# Mutating a minibinder against ClgR

The target was the transcriptional regulator ClgR from Microbacteriaceae.

Target sequence: MTGGGAPGRPALMWREALGAELRWRRAVRGETLASVAARAGVSGQYLSEIERGRKEASSEVLAALGRAHGMSLSAVLRAVATRLDAAELTPGRRSRQPGAGAPSPASHPRSG

Starting binder sequence: SRLEAIIAEFRRAADGTDSPKELARNLIRIKRSYGPFSAEDSAIIMAAGDDAISRVFDRVDAQ

Backbone model:
Amino acid sequence: MTGGGAPGRPALMWREALGAELRWRRAVRGETLASVAARAGVSGQYLSEIERGRKEASSEVLAALGRAHGMSLSAVLRAVATRLDAAELTPGRRSRQPGAGAPSPASHPRSG
Amino acid sequence: SRLEAIIAEFRRAADGTDSPKELARNLIRIKRSYGPFSAEDSAIIMAAGDDAISRVFDRVDAQ
Repeated sequence: MTGGGAPGRPALMWREALGAELRWRRAVRGETLASVAARAGVSGQYLSEIERGRKEASSEVLAALGRAHGMSLSAVLRAVATRLDAAELTPGRRSRQPGAGAPSPASHPRSG
Repeated sequence: SRLEAIIAEFRRAADGTDSPKELARNLIRIKRSYGPFSAEDSAIIMAAGDDAISRVFDRVDAQ
């Protein structure tokens, strides 16, 4: 309901991070959209929208998607949080200055 | 660097893939060739590979 007074809200990034996590889980297992959707009890189109970060999933749908991937709801949430943390550690990679020639070592990641 | 080379290899393999099964096989191949990966390296590779994975599924799921 609240308008766009809080740009970059975690819910927006959250949907993208969730979508990415679900796609990686599908990729590792070599599974189709239809197969996972059937296990989770959702339509393929609905799952596709969630994976693209274009739809919110209720906590019930998240739990069902987790079960389809062999994960508890808390495991899903933790995996997504890890992705959000990792994304924050890499934003500087896009701000390298290509005009200085080869990629600069000064923009090496600082994460440990 | 080694991680940059692994990420580049992953992106190249993903961009040439046309099925979820083929993608999974490519992930296994890369892990076998360059792994095992620490948890930290795995997270970096996954984060950097999100775009490539999305391109594969955007292509494959549209078929």

All structures and changes in binding described here were computed, not measured.

## Trial 1: Asp61 to Thr

Changing Asp61 to Thr was predicted to be very damaging. In the binder's third helix, Asp61 had formed a salt bridge with target Arg26 and rested against Leu33, although it lay near the like-charged Glu51. The binder adopted a different pose, with Thr only grazing target Glu56. Losing the salt bridge probably outweighed any relief from repulsion.

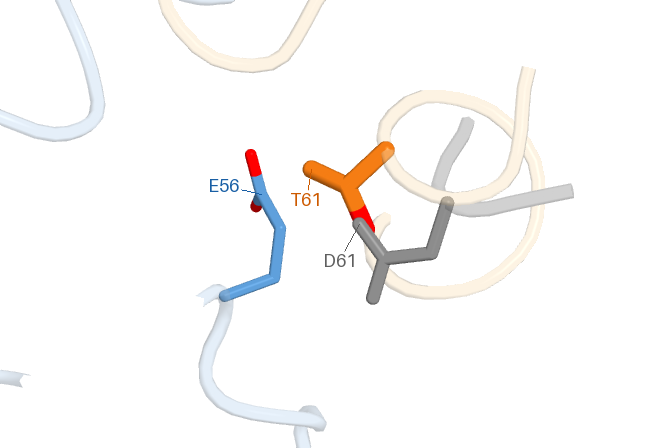
Asp61 to Thr near target Glu56, with the old binder overlaid on the new pose (old side chain gray, new orange, target residues blue). Here and below, any dashes link polar atoms that lie close in one sampled model; a bond that most other predictions lack is treated as absent in the text.

## Trial 2: Phe10 to Pro

With Phe10 changed to Pro, computed binding went down sharply. The first-helix phenylalanine had packed against target Trp24, and the mutant could not be docked reliably. Proline lacks a backbone NH, so it may have disrupted the helix as well as removing the aromatic contact.

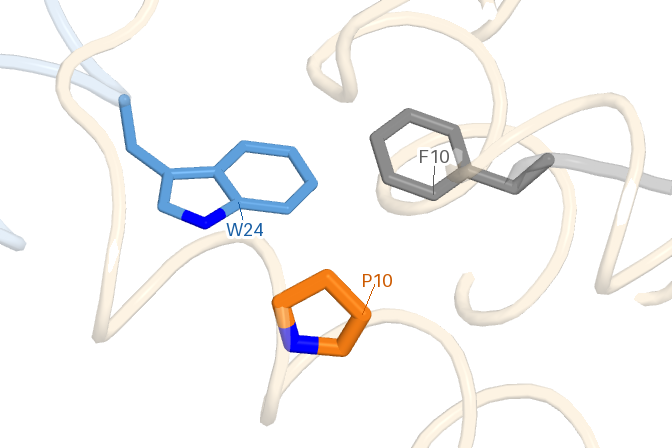
Phe10 to Pro beside target Trp24, overlaid on the parent's pose.

## Trial 3: Asp61 to Met

The Asp61 to Met variant was predicted to bind far worse. Methionine might have suited target Leu33, but it cannot pair with Arg26, and no dependable pose emerged. Both neutral replacements thus pointed to a need for negative charge.

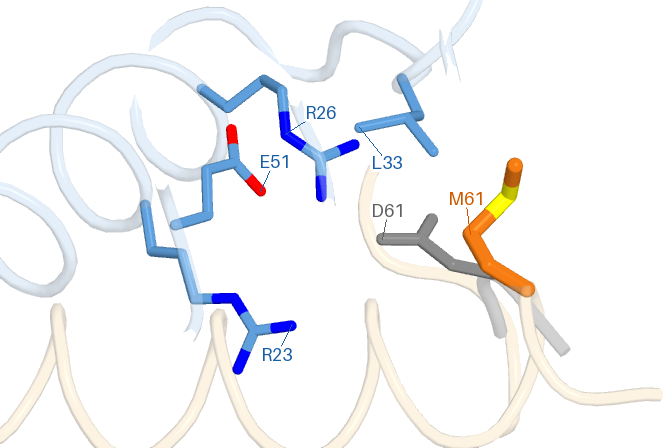
Asp61 to Met on the parent's pose, with target Arg23, Arg26, Leu33 and Glu51.

## Trial 4: Ala24 to Ser

Ala24 to Ser was predicted to be tolerated. This second-helix alanine had only brushed target residues Ala27 to Gly30, whereas serine hydrogen-bonded to the Val28 backbone. The bond brought no clear gain, perhaps because it merely replaced one to water. The parent was kept.

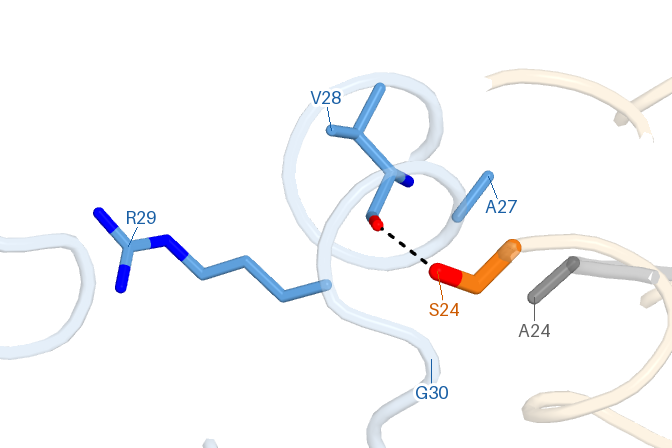
Ala24 to Ser beside target Ala27, Val28, Arg29 and Gly30.

## Trial 5: Glu40 to Asp, Ile45 to Asp, Ile53 to Val

Together, these third-helix mutations were predicted to be very harmful, and left the pose uncertain. Ile53 had packed against target Arg23, Trp24 and Ala27, Ile45 had skimmed Trp24, and Glu40 had no lasting contact. Lost hydrophobic surface or a weakened helix could have been responsible.

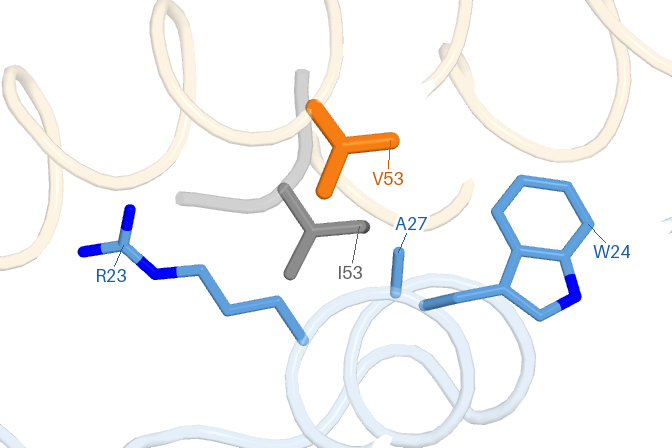
Ile53 to Val with target Arg23, Trp24 and Ala27.

## Trial 6: Lys21 to Arg

Computed binding went up greatly when Lys21 became Arg, and this variant became the parent. Both side chains packed against target Gly30 from the second helix, but the pose shifted. Binder Pro20 left target Gly30, Glu31 and Thr32 for Ala27, while binder Ala24 and Ile28 settled against target Trp24. The benefit may have come from this repacking, since the arginine's own packing partner was unchanged.

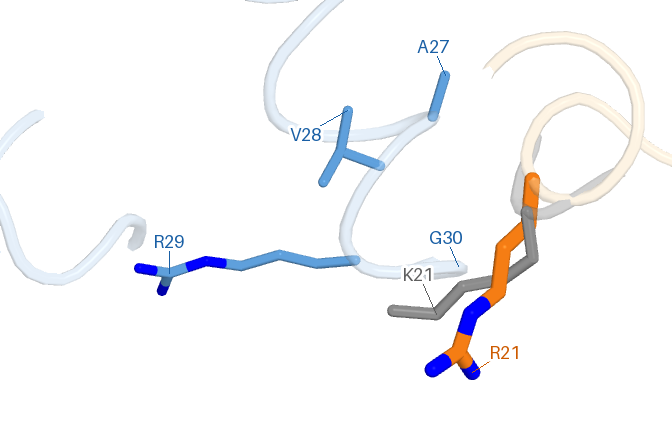
Lys21 to Arg near target Ala27 to Gly30, with the old binder overlaid on the new pose.

## Trial 7: Lys31 to Ile, Asp50 to Glu, Ser54 to Asp

This combination was predicted to bind much worse. Binder position 31 made no stable target contact either way. Glu50 kept the aspartate's salt bridge to target Arg83 but packed against Ala100 instead of Ala20. Asp54 replaced serine's hydrogen bond to target Arg23 with salt bridges to Arg23 and Arg96. The pose shifted, and binder Ile53 lost target Ala27. The added charge pairing apparently could not offset the disturbed packing.

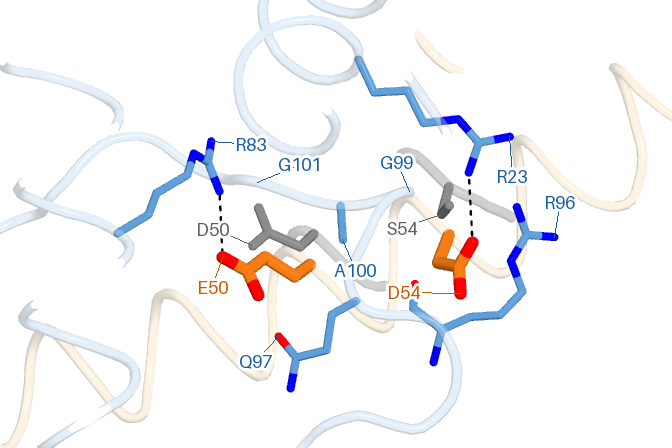
Asp50 to Glu and Ser54 to Asp, with target residues including Arg23, Arg83, Arg96 and Ala100.

## Trial 8: Glu40 to Phe, Asp50 to Trp, Phe57 to Trp

Introducing these large aromatics was predicted to be severely damaging, and no convincing complex resulted. Glu40 had lightly touched target Leu89 and Thr90, Asp50 had paired with Arg83, and Phe57 had lain against Arg23, Arg26 and Ala27. Crowding and the lost salt bridge were both plausible causes.

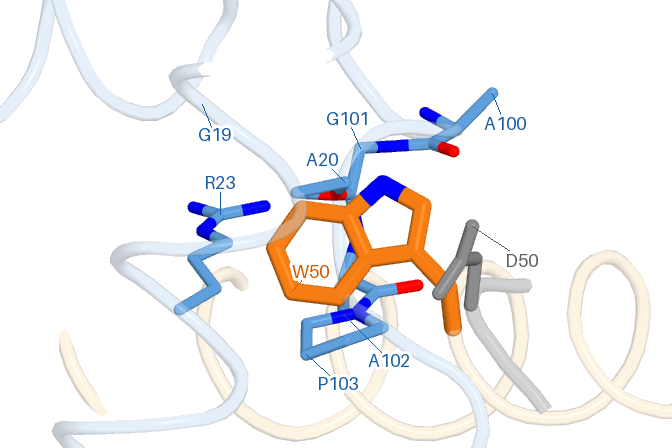
Asp50 to Trp on the parent's pose, with target residues including Ala20 and Arg23.

## Trial 9: Arg32 to Tyr, Ser42 to Lys, Ala47 to Tyr

Computed binding fell steeply with this set, and the binder's placement became unreliable. Arg32 and Ser42 had made no persistent target contact, and Ala47 had only grazed target Arg93. These sparse contacts did not explain the result.

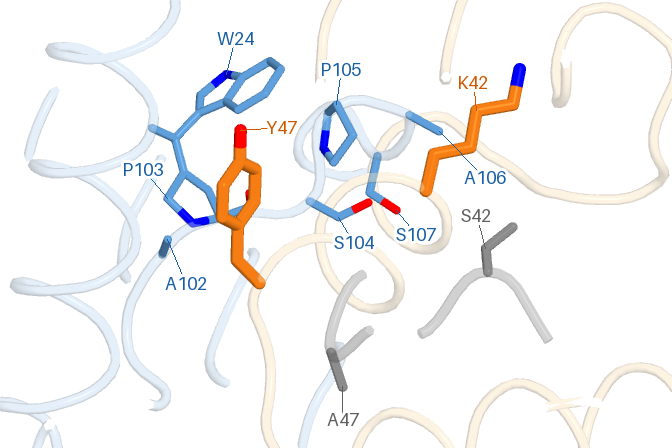
Ala47 to Tyr and Ser42 to Lys on the parent's pose, with target Trp24 and Ala102 to Ser107.

## Trial 10: Pro20 to Lys, Ile44 to Ser, Asp58 to Leu

These mutations were predicted to be highly harmful as a group, yielding no trustworthy pose. Pro20 had packed against target Ala27 and Ile44 against Thr90, while Asp58 had formed salt bridges with Arg23 and Arg52. Each replacement reversed the polar or nonpolar character of a contact, so any could have contributed.

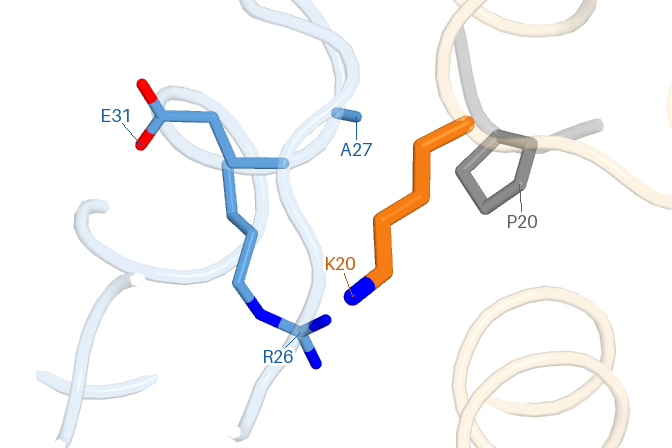
Pro20 to Lys on the parent's pose, with target Arg26, Ala27 and Glu31.

## Trial 11: Met46 to Tyr, Asp50 to Ile, Ile53 to Phe

This variant was predicted to bind far worse and could not be placed with confidence. Met46 had packed against target Arg83, and Ile53 against Arg23 and Ala27. The new rings may have been too bulky, and Ile50 could not preserve the salt bridge to Arg83.

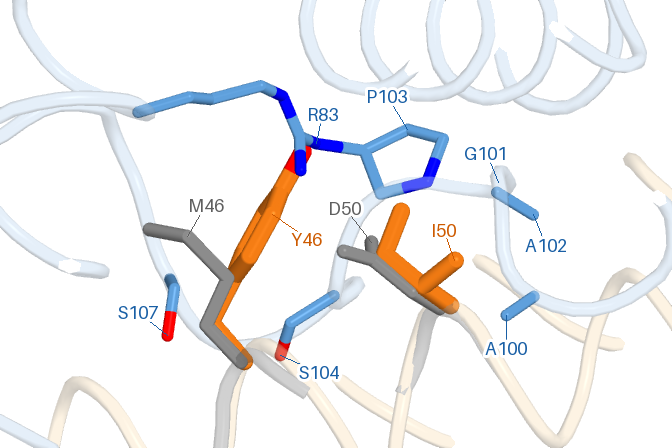
Met46 to Tyr and Asp50 to Ile on the parent's pose, with target residues including Arg83 and Ala100 to Ser104.

## Trial 12: Leu3 to Ala, Asp41 to Glu, Ser42 to Asp

These mutations were predicted to be harmless, with binding essentially unchanged. None of the positions engaged the target consistently before or after, which probably explained the tolerance. They were not carried forward.

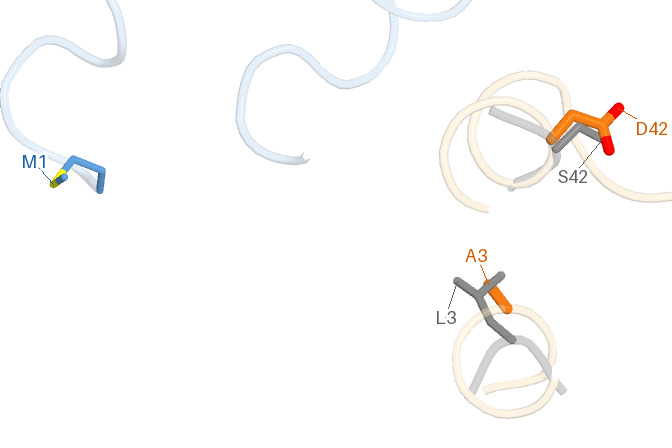
Ser42 to Asp and Leu3 to Ala, with target Met1.

## Trial 13: Arg21 to Leu

Replacing Arg21 with Leu sent computed binding far down. Arginine had packed against target Gly30, whereas leucine gave no well-defined pose. Lysine and arginine had both supported a complex, suggesting that a long, positive side chain suited this spot, where a target helix ends in a loop.

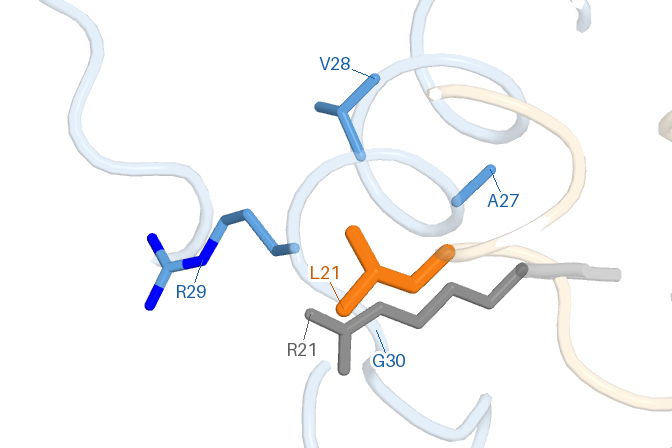
Arg21 to Leu beside target Ala27, Val28, Arg29 and Gly30.

## Trial 14: Met46 to Arg, Ala47 to Glu, Phe57 to Leu

This trio was predicted to be advantageous and became the parent. In a shifted pose, Glu47 formed a salt bridge with target Arg93, which alanine had scarcely reached. Leu57 kept the packing on target Arg23 and Arg26 but not Ala27. Arg46 put a like charge near target Arg83, where methionine had packed. The new salt bridge was a plausible source of the gain, but no mutation was tested alone.

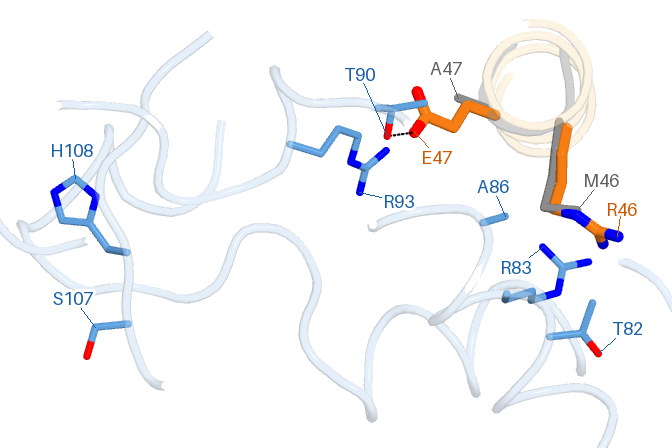
Met46 to Arg and Ala47 to Glu, with target residues including Arg83, Ala86, Thr90 and Arg93.

## Trial 15: Leu57 to Ala

Leu57 to Ala was predicted to be harmful. Alanine still reached target Arg23 but lost Arg26. Binder Ile53 lost its packing on target Ala27, and binder Arg21 its backbone hydrogen bond to that residue. New packing of binder Leu27 on target Trp24, and of binder Arg46 on target Arg83, did not compensate. Position 57 seemed to need enough bulk to span the arginines' aliphatic stems.

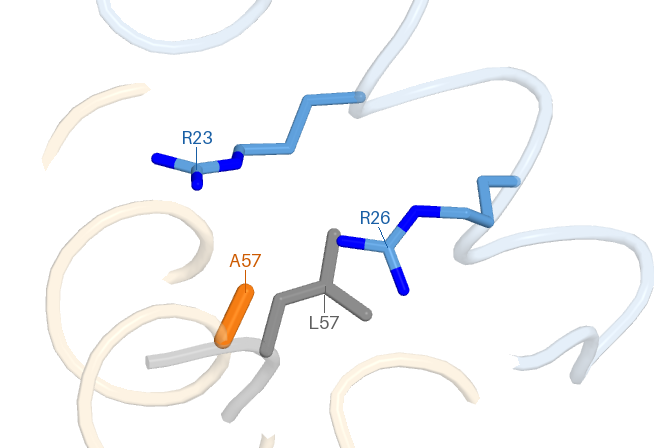
Leu57 to Ala with target Arg23 and Arg26.

## Trial 16: Glu40 to Tyr

Glu40 to Tyr was predicted to be tolerated. Tyrosine packed against target Leu89 and Thr90, which glutamate had only brushed, and a shift in pose brought binder Leu27 against target Trp24. The extra packing left computed binding about level, so the parent was kept.

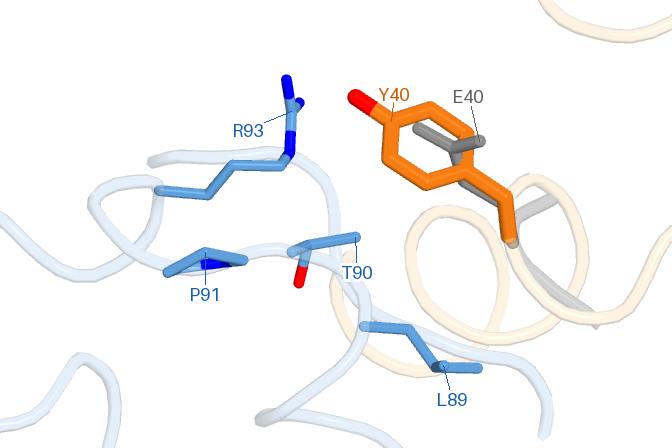
Glu40 to Tyr with target Leu89, Thr90, Pro91 and Arg93.

## The final design

The best design came from trial 14 and carried Lys21 to Arg, Met46 to Arg, Ala47 to Glu and Phe57 to Leu. Its interface was modelled with confidence, and it was predicted to bind far better than the starting binder.

Final binder sequence: SRLEAIIAEFRRAADGTDSPRELARNLIRIKRSYGPFSAEDSAIIREAGDDAISRVLDRVDAQ

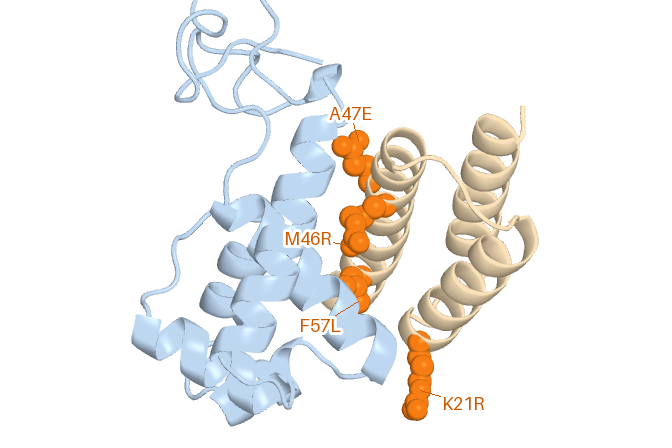
The final complex, with the target pale blue, the binder pale orange and the mutated side chains as orange spheres.

## What ClgR wants from a binder

The predictions favored acidic side chains along the binder's third helix, facing the target's arginines: Glu47 with Arg93, Asp50 with Arg83, Asp58 with Arg52 and Asp61 with Arg26. Only Asp61 among these was tested on its own.

They also favored nonpolar packing on the target helix spanning Arg23 to Val28, supplied by binder Pro20, Ala24, Ile28, Ile53 and Leu57. Leucine suited position 57 better than alanine. At binder position 21, beside target Gly30, arginine was preferred to lysine, and leucine fared poorly.

The predictions argued against neutralizing binder Asp61, placing proline at position 10, or combining replacements at position 50 with large aromatics at 53 or 57. An added hydrogen bond at binder position 24 or added packing at 40 brought no clear predicted benefit.